# Mutating a minibinder against a Haloarculaceae relaxase domain protein

The target is a relaxase/mobilization nuclease domain-containing protein from Haloarculaceae.

Target sequence: MILKTDFQRSGAGDLLKYIRRDRETDRQKVPLRNRTGRALPEEQIEQFVKKSERFGFQRHFIVSPHPDAQFSPQAVGENTREFMEDAFGQQPTTDYVYAVHEDSEIVHSHVAATGTEPELQMARDDLERLRDRAREVFREPDRLKERAPERASAITADAAHDQTRDSDLAETTDSDSTVVEESEREVTPDRDFDRGGGR

Starting binder: SLEELKRFVQSEIDRIFPGEEGNFRIRLYLRYKSNGQWINSEVEVEAYSKKSLKRMSDFFLDESGIEEVDYAKLEQV

Predicted starting complex, target first:
């Protein structure tokens, strides 16, 4: 699984152009979708860009399940929304759009989020929680983990995205005991591989 | 360059992990230029074979829109 994130203190206009980039054919833009999963018309995309300019903050995620997990594009989209709603659904100003890229070697999603900096800013502990959450949402089949002994599989092996995952609830013991000092979550100015800088 | 970054990541994966199978988790810290802006990014990749780890690492580097690289650091998680 891949989780990449960064941010900029700017509107999301250029980020959306990047996320929407034409496929190999250059003739079609990838649809942007909102939290309901519906593709957005240009007017609503423009409204999102304007909202992001008013906040002056945007965060980018790339989320990719393991390619051999064989998630469909629809499942990647659904799991991306579940991940984003779990992480940010209670944040009063946070809004997001996303696109699923399916014409690459690995099906993946791009998320553009905007809102207040306090809602979207992330310390290391926040990043670790998001990574753990993404793993829980994208429950990769136990058959992949059988080559990784420290992740002993439950006997209820899941096929990609088509399974009930009751057995894996017990495996996510998230004792996030990464005891980095509390203050590092705040912002040392160069803590910063996820801060983006914008230069 | 992107190609130099890919070779660096491949080389670091081989240096860090002697085996071909297991649970492979890396974290990559990047500072790179994309769309005229410098970006600091943190990427975590988890795979169950060294081959998949390398494939997935090349993939996200290609998807990052990298025009220029300032630095990269790779560590085992």
């Amino acid at each position: 699984m891949i989780l990449k994130t960064d941010f900029q203190r700017s509107g999301a206009g250029d980020l959306l152009k990047y996320i929407r980039r034409d496929r190999e054919t250059d003739r079609q833009k990838v649809p942007l979708r909102n939290r309901t999963g519906r593709a957005l018309p240009e007017e609503q995309i423009e409204q999102f860009v304007k909202k992001s300019e008013r906040f002056g903050f945007q965060r980018h995620f790339i989320v990719s399940p393991h390619p051999d997990a064989q998630f469909s594009p629809q499942a990647v989209g659904e799991n991306t929304r579940e991940f984003m709603e779990d992480a940010f659904g209670q944040q009063p100003t946070t809004d997001y759009v996303y696109a699923v890229h399916e014409d690459s070697e690995i099906v993946h999603s791009h998320v553009a989020a905007t809102g207040t900096e306090p809602e979207l800013q992330m310390a290391r502990d926040d990043l670790e929680r998001l990574r753990d959450r993404a793993r829980e949402v994208f429950r990769e089949p136990d058959r992949l983990k059988e080559r990784a002994p420290e992740r002993a599989s439950a006997i209820t092996a899941d096929a990609a995205h088509d399974q009930t995952r009751d057995s894996d609830l017990a495996e996510t013991t998230d004792s996030d005991s990464t005891v980095v000092e509390e203050s590092e979550r705040e912002v040392t100015p160069d803590r910063d591989f996820d801060r983006g800088g914008g230069r | 360059s992107l190609e130099e970054l890919k070779r660096f990541v491949q080389s670091e994966i081989d240096r860090i992990f002697p085996g071909e199978e297991g649970n492979f988790r890396i974290r990559l810290y990047l500072r790179y230029k994309s769309n005229g802006q410098w970006i600091n990014s943190e990427v975590e990749v988890e795979a169950y074979s060294k081959k998949s780890l390398k494939r997935m690492s090349d993939f996200f580097l290609d998807e990052s829109g990298i025009e220029e690289v300032d630095y990269a650091k790779l560590e085992q998680v």

All structures and outcomes described here come from computation, not from experiment.

## 1. Position 41

If the binder is given lysine in place of Ser41, it will likely bind far worse than the reference (the best design so far, here the starting one). Ser41, on the second strand, grazes target Lys4, Thr5 and Asp6. The mutant has no reliable pose, but a long, positive side chain may be crowded here or repelled by Lys4.

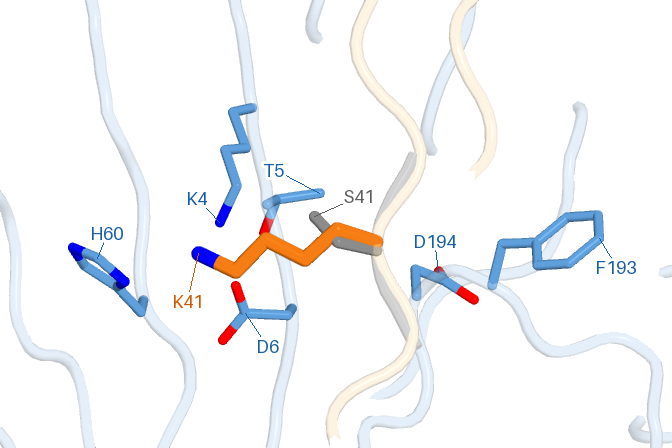
Lysine (orange) in place of Ser41 (gray), overlaid on the reference pose near target Lys4, Thr5 and Asp6 (blue). The close-ups each come from a single predicted structure, whose polar contacts are dashed; a bond that most other predictions lack is treated as absent in the text.

## 2. Positions 27 and 43

Modelled with tyrosine in place of Arg27 and arginine in place of Val43, the binder seems far weaker. In the reference, first-strand Arg27 forms a salt bridge with target Glu128, and second-strand Val43 rests against target Lys4. Losing the bridge or placing a positive charge beside Lys4 could each hurt, but the mutations come together and yield no trustworthy pose.

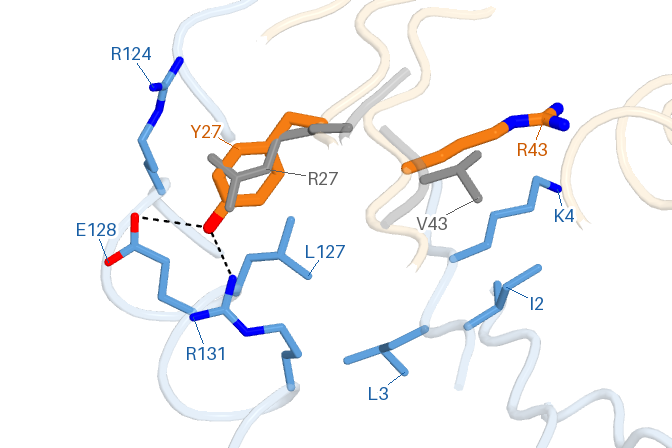
Tyrosine in place of Arg27 and arginine in place of Val43, with target Lys4, Glu128 and Arg131.

## 3. Positions 40 and 41

The mutant assessed here has histidine in place of Asn40 and methionine in place of Ser41, and its predicted binding is far weaker than the reference's. Asn40, on the second strand, shares a backbone hydrogen bond with target Gly196. The mutant cannot be placed with confidence. Both mutants that enlarge residue 41 fare badly, suggesting limited room there, although His40 may contribute.

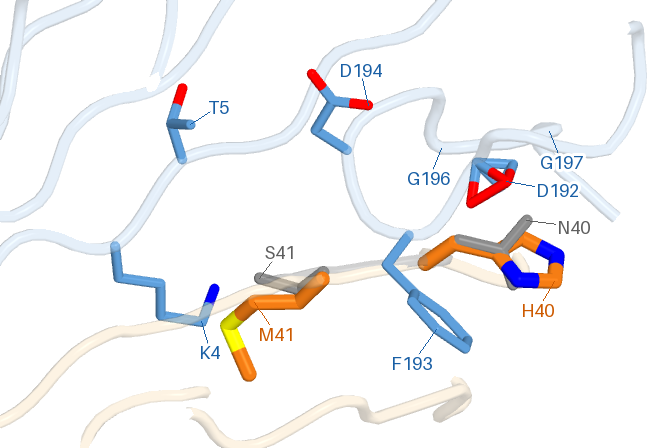
Histidine in place of Asn40 and methionine in place of Ser41, overlaid on the reference pose near target Lys4, Thr5 and Gly196.

## 4. Position 31

With aspartate in place of Arg31, predicted affinity holds steady, and the reference stays. First-strand Arg31 only brushes target Arg199, and aspartate makes no lasting contact, which may be why the charge reversal is tolerated. As the pose shifts, binder Arg25 meets target Arg135, while binder Tyr48 loses some contacts.

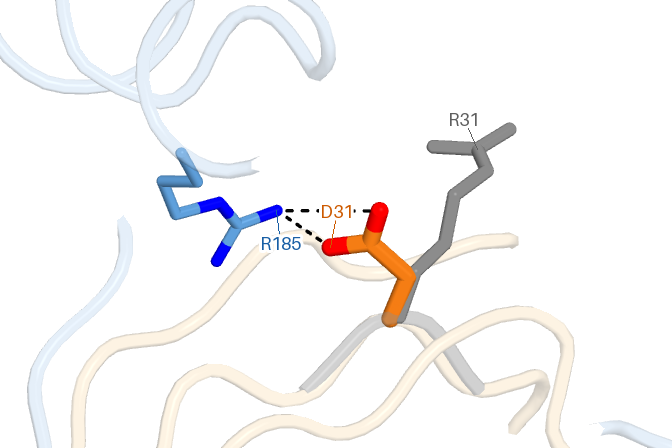
Aspartate in place of Arg31, with target Arg185.

## 5. Positions 74 and 75

The mutant with phenylalanine in place of Leu74 and lysine in place of Glu75 is a keeper: predicted to bind better, it becomes the reference. Neither third-strand position steadily touches the target before or after, so the benefit seems indirect and cannot be assigned to either. In the shifted pose, binder Ser41 hydrogen-bonds to target Asp6. Binder Glu42 loses its salt bridge to target Arg124 but pairs its backbone with target Thr5, plausibly extending the pairing between strands.

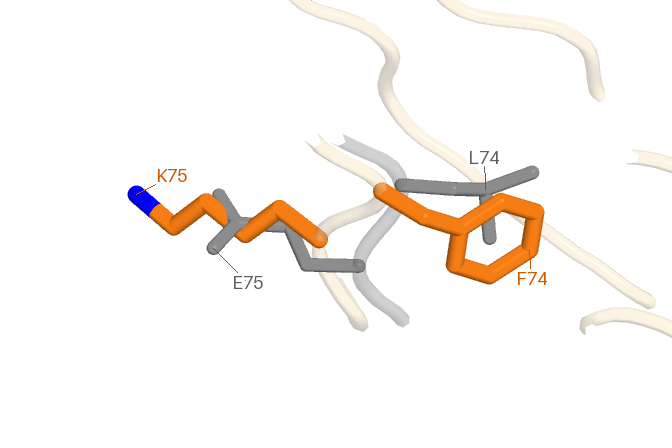
Phenylalanine in place of Leu74 and lysine in place of Glu75, with no target residue near enough to draw.

## 6. Positions 43 and 73

If the binder is given isoleucine in place of Val43 and tyrosine in place of Lys73, it will likely bind no differently, so the reference stands. Isoleucine lies against target Lys4 as valine does, consistent with their similar branched, nonpolar shapes. Third-strand residue 73 has no stable target contact in either form.

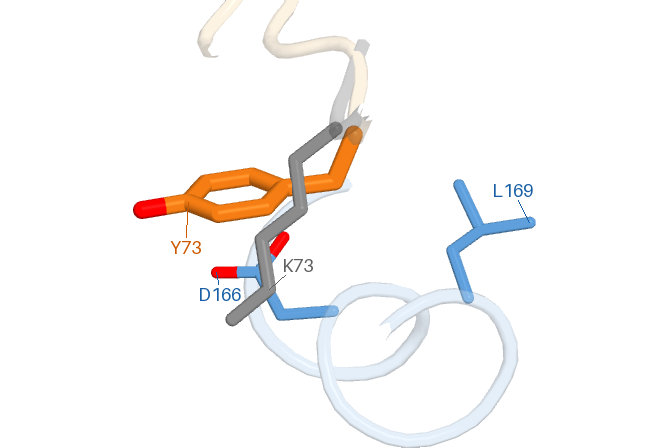
Tyrosine in place of Lys73, with target Asp166 and Leu169.

## 7. Positions 47 and 60

Modelled with leucine in place of Ala47 and methionine in place of Phe60, the binder seems weaker, and both mutations are dropped. Second-strand Ala47 skims target His66, whereas leucine presses on His66 and Pro67. In the second helix, methionine keeps phenylalanine's contact with target Ile2 and adds Lys4. However, binder Met56 loses target Met1 and His66, and binder Tyr48 loses its hydrogen bond to target Glu140. The new packing may come at the expense of better contacts nearby.

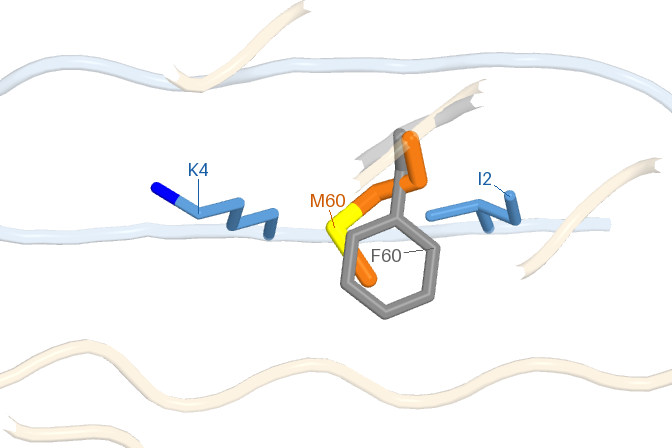
Methionine in place of Phe60, with target Ile2 and Lys4.

## 8. Position 73

Here it is tyrosine in place of Lys73 alone that is assessed, and predicted binding is on par with the reference, which stays. Lysine has no steady partner, and the ring only just reaches target Val179. Comparison with mutant 6 suggests that Ile43 is also about neutral.

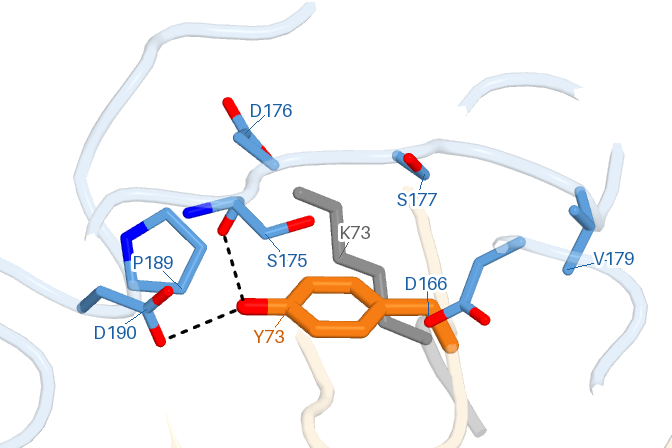
Tyrosine in place of Lys73, with target Asp166, Val179 and Pro189.

## 9. Positions 60 and 73

With valine in place of Phe60 and tyrosine in place of Lys73, predicted affinity rises, and this mutant becomes the reference. Residue 73 has no steady contact here and tyrosine alone is neutral, so valine appears to make the difference, at least alongside Tyr73.

Val60 retains target Ile2 and adds Lys4, but so does Met60 in mutant 7, so that contact is an incomplete explanation. A smaller side chain may let the helix settle better: binder Phe59 now reaches target Ser104 and Glu105, and binder Ser64 reaches target Lys4.

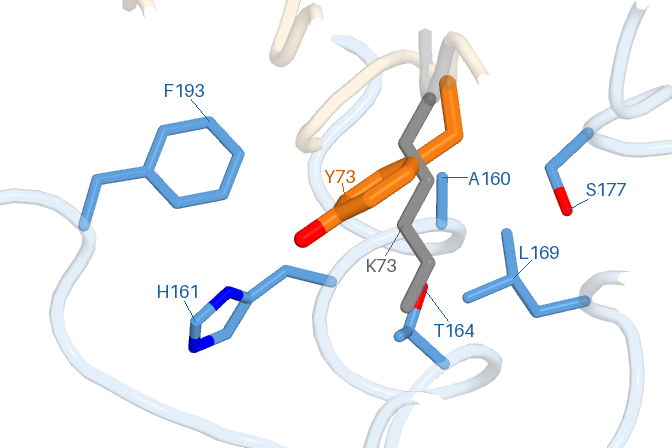
Tyrosine in place of Lys73, with target Ala160, His161 and Thr164.

## 10. Position 27

Valine in place of Arg27 brings no predicted gain or loss and is not kept. Arginine bridges to target Glu128 but lies against the like-charged target Arg131, which valine hardly reaches. Binder Lys75 takes over the bridge to Glu128, which, together with reduced repulsion, may offset the loss.

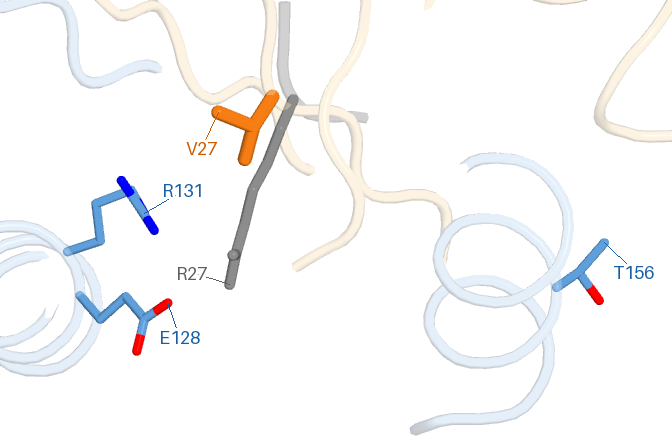
Valine in place of Arg27, with target Glu128, Arg131 and Thr156.

## 11. Positions 8 and 44

If the binder is given serine in place of Phe8 and methionine in place of Glu44, it will likely bind about as well, leaving the reference unchanged. In the first helix, serine gives up phenylalanine's contact with target Val180. On the second strand, methionine forfeits salt bridges to target Arg131 and Arg135, but still leans on Arg131, adds target Met1 and preserves the backbone bond to target Leu3. Nonpolar packing may be compensating for lost charge pairing.

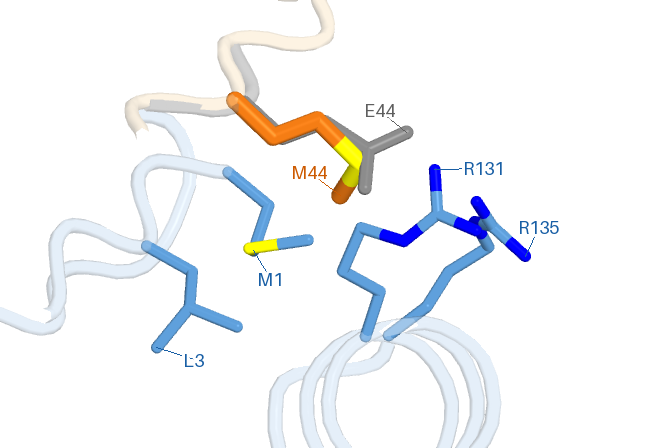
Methionine in place of Glu44, with target Met1, Leu3, Arg131 and Arg135.

## 12. Position 70

Modelled with asparagine in place of Asp70, the binder seems no different, and the mutation is set aside. This third-strand residue trades a glancing contact with target Ser183 for equally faint ones with Val180 and Glu181. Its charge probably matters little at this fringe of the interface.

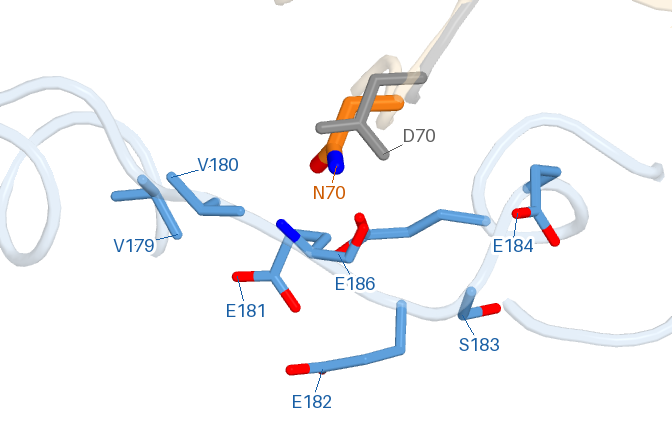
Asparagine in place of Asp70, with target Val180, Glu181 and Ser183.

## 13. Positions 73 and 76

The mutant assessed here has isoleucine in place of Tyr73 and tryptophan in place of Gln76, and its computed binding roughly matches the reference, which is retained. Neither third-strand position holds a steady contact before or after, so the larger Trp76 apparently finds nothing to grip. Elsewhere, binder Ile39 gains target Gln8, while binder Tyr48 loses target Glu140 and Leu144.

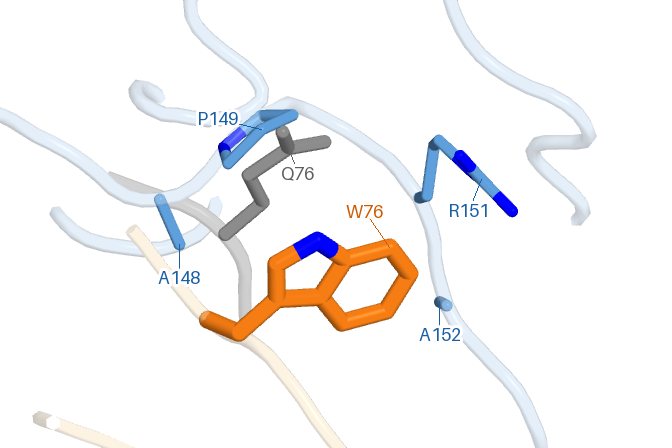
Tryptophan in place of Gln76, with target Ala148, Pro149, Arg151 and Ala152.

## 14. Position 74

With leucine in place of Phe74, predicted affinity rises, giving a new reference that restores the starting residue. Neither side chain steadily contacts the target, so the effect looks indirect. In the altered pose, binder Phe17 nestles against target Ala152 and Ala154, and binder Asn23 makes a backbone hydrogen bond with target Glu150. A mutation accepted as half of a pair, as Phe74 is in mutant 5, can be worth retesting separately.

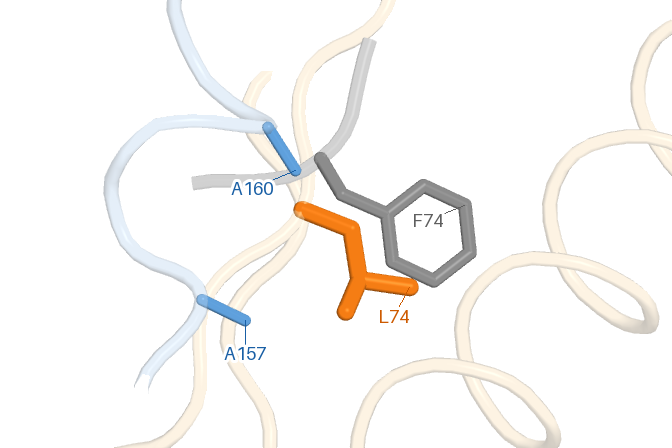
Leucine in place of Phe74, with target Ala157 and Ala160.

## 15. Positions 25 and 56

The mutant with glycine in place of Arg25 and glutamate in place of Met56 is one to drop, as it is expected to bind worse. On the first strand, glycine removes a like charge near target Arg135 and Arg151, but also the packing against Arg135. Second-helix Met56 covers target Met1, Ile2, His66 and Pro67; glutamate loses Met1 and His66 while gaining target Ile106. The contacts just gained by binder Phe17 and Asn23 disappear. A charge may suit this largely nonpolar patch poorly, and glycine may loosen the strand, but neither is tested alone.

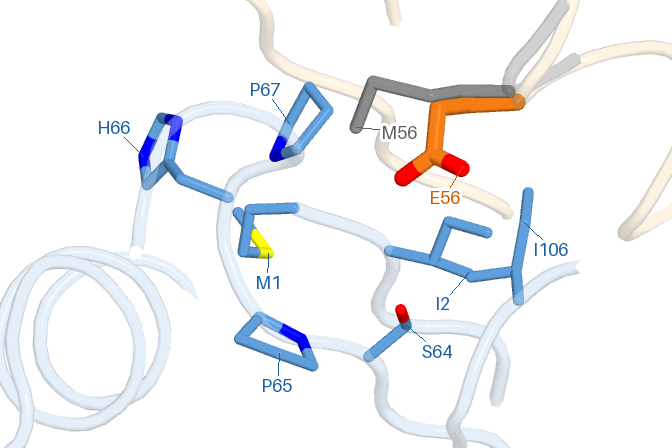
Glutamate in place of Met56, with target Met1, Ile2, His66, Pro67 and Ile106.

## What the predictions favor

The best design is mutant 14, predicted to bind far better than the start, with a confidently modelled interface. It carries valine in place of Phe60, tyrosine in place of Lys73 and lysine in place of Glu75.

Final binder: SLEELKRFVQSEIDRIFPGEEGNFRIRLYLRYKSNGQWINSEVEVEAYSKKSLKRMSDFVLDESGIEEVDYAYLKQV

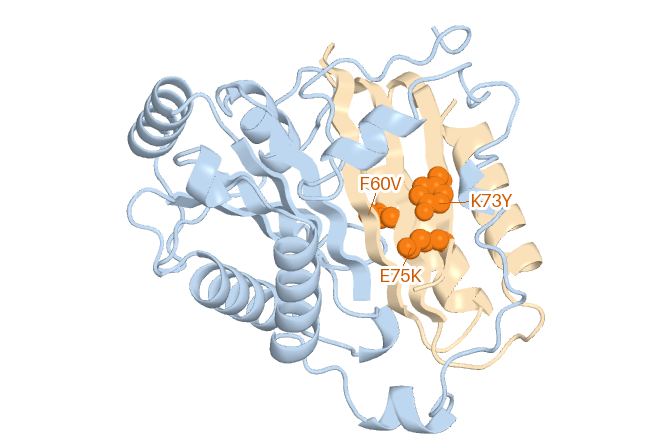
The final complex, with the target pale blue, the binder pale orange and side chains that differ from the start as orange spheres.

The predictions favor a binder strand whose backbone at Glu42, Glu44 and Glu46 pairs with target Thr5, Leu3 and Met1. Along it, they favor a small, polar serine at 41 and valine or isoleucine at 43, followed by loop residue Tyr48 against target His66 and Leu144. Salt bridges from binder Arg27 and Glu44 appear replaceable when other contacts compensate.

On the binder's second helix, they favor nonpolar side chains: Met56 over target Ile2 and Pro67, Phe59 against target Ile106 and His108, and a compact valine at 60. Leucine is preferred to phenylalanine at binder position 74.

The predictions argue against lysine at binder position 41. Less certainly, because these mutations come in pairs, they also disfavor methionine at 41, arginine at 43, extra bulk at 47, glycine at 25 and a negative charge at 56.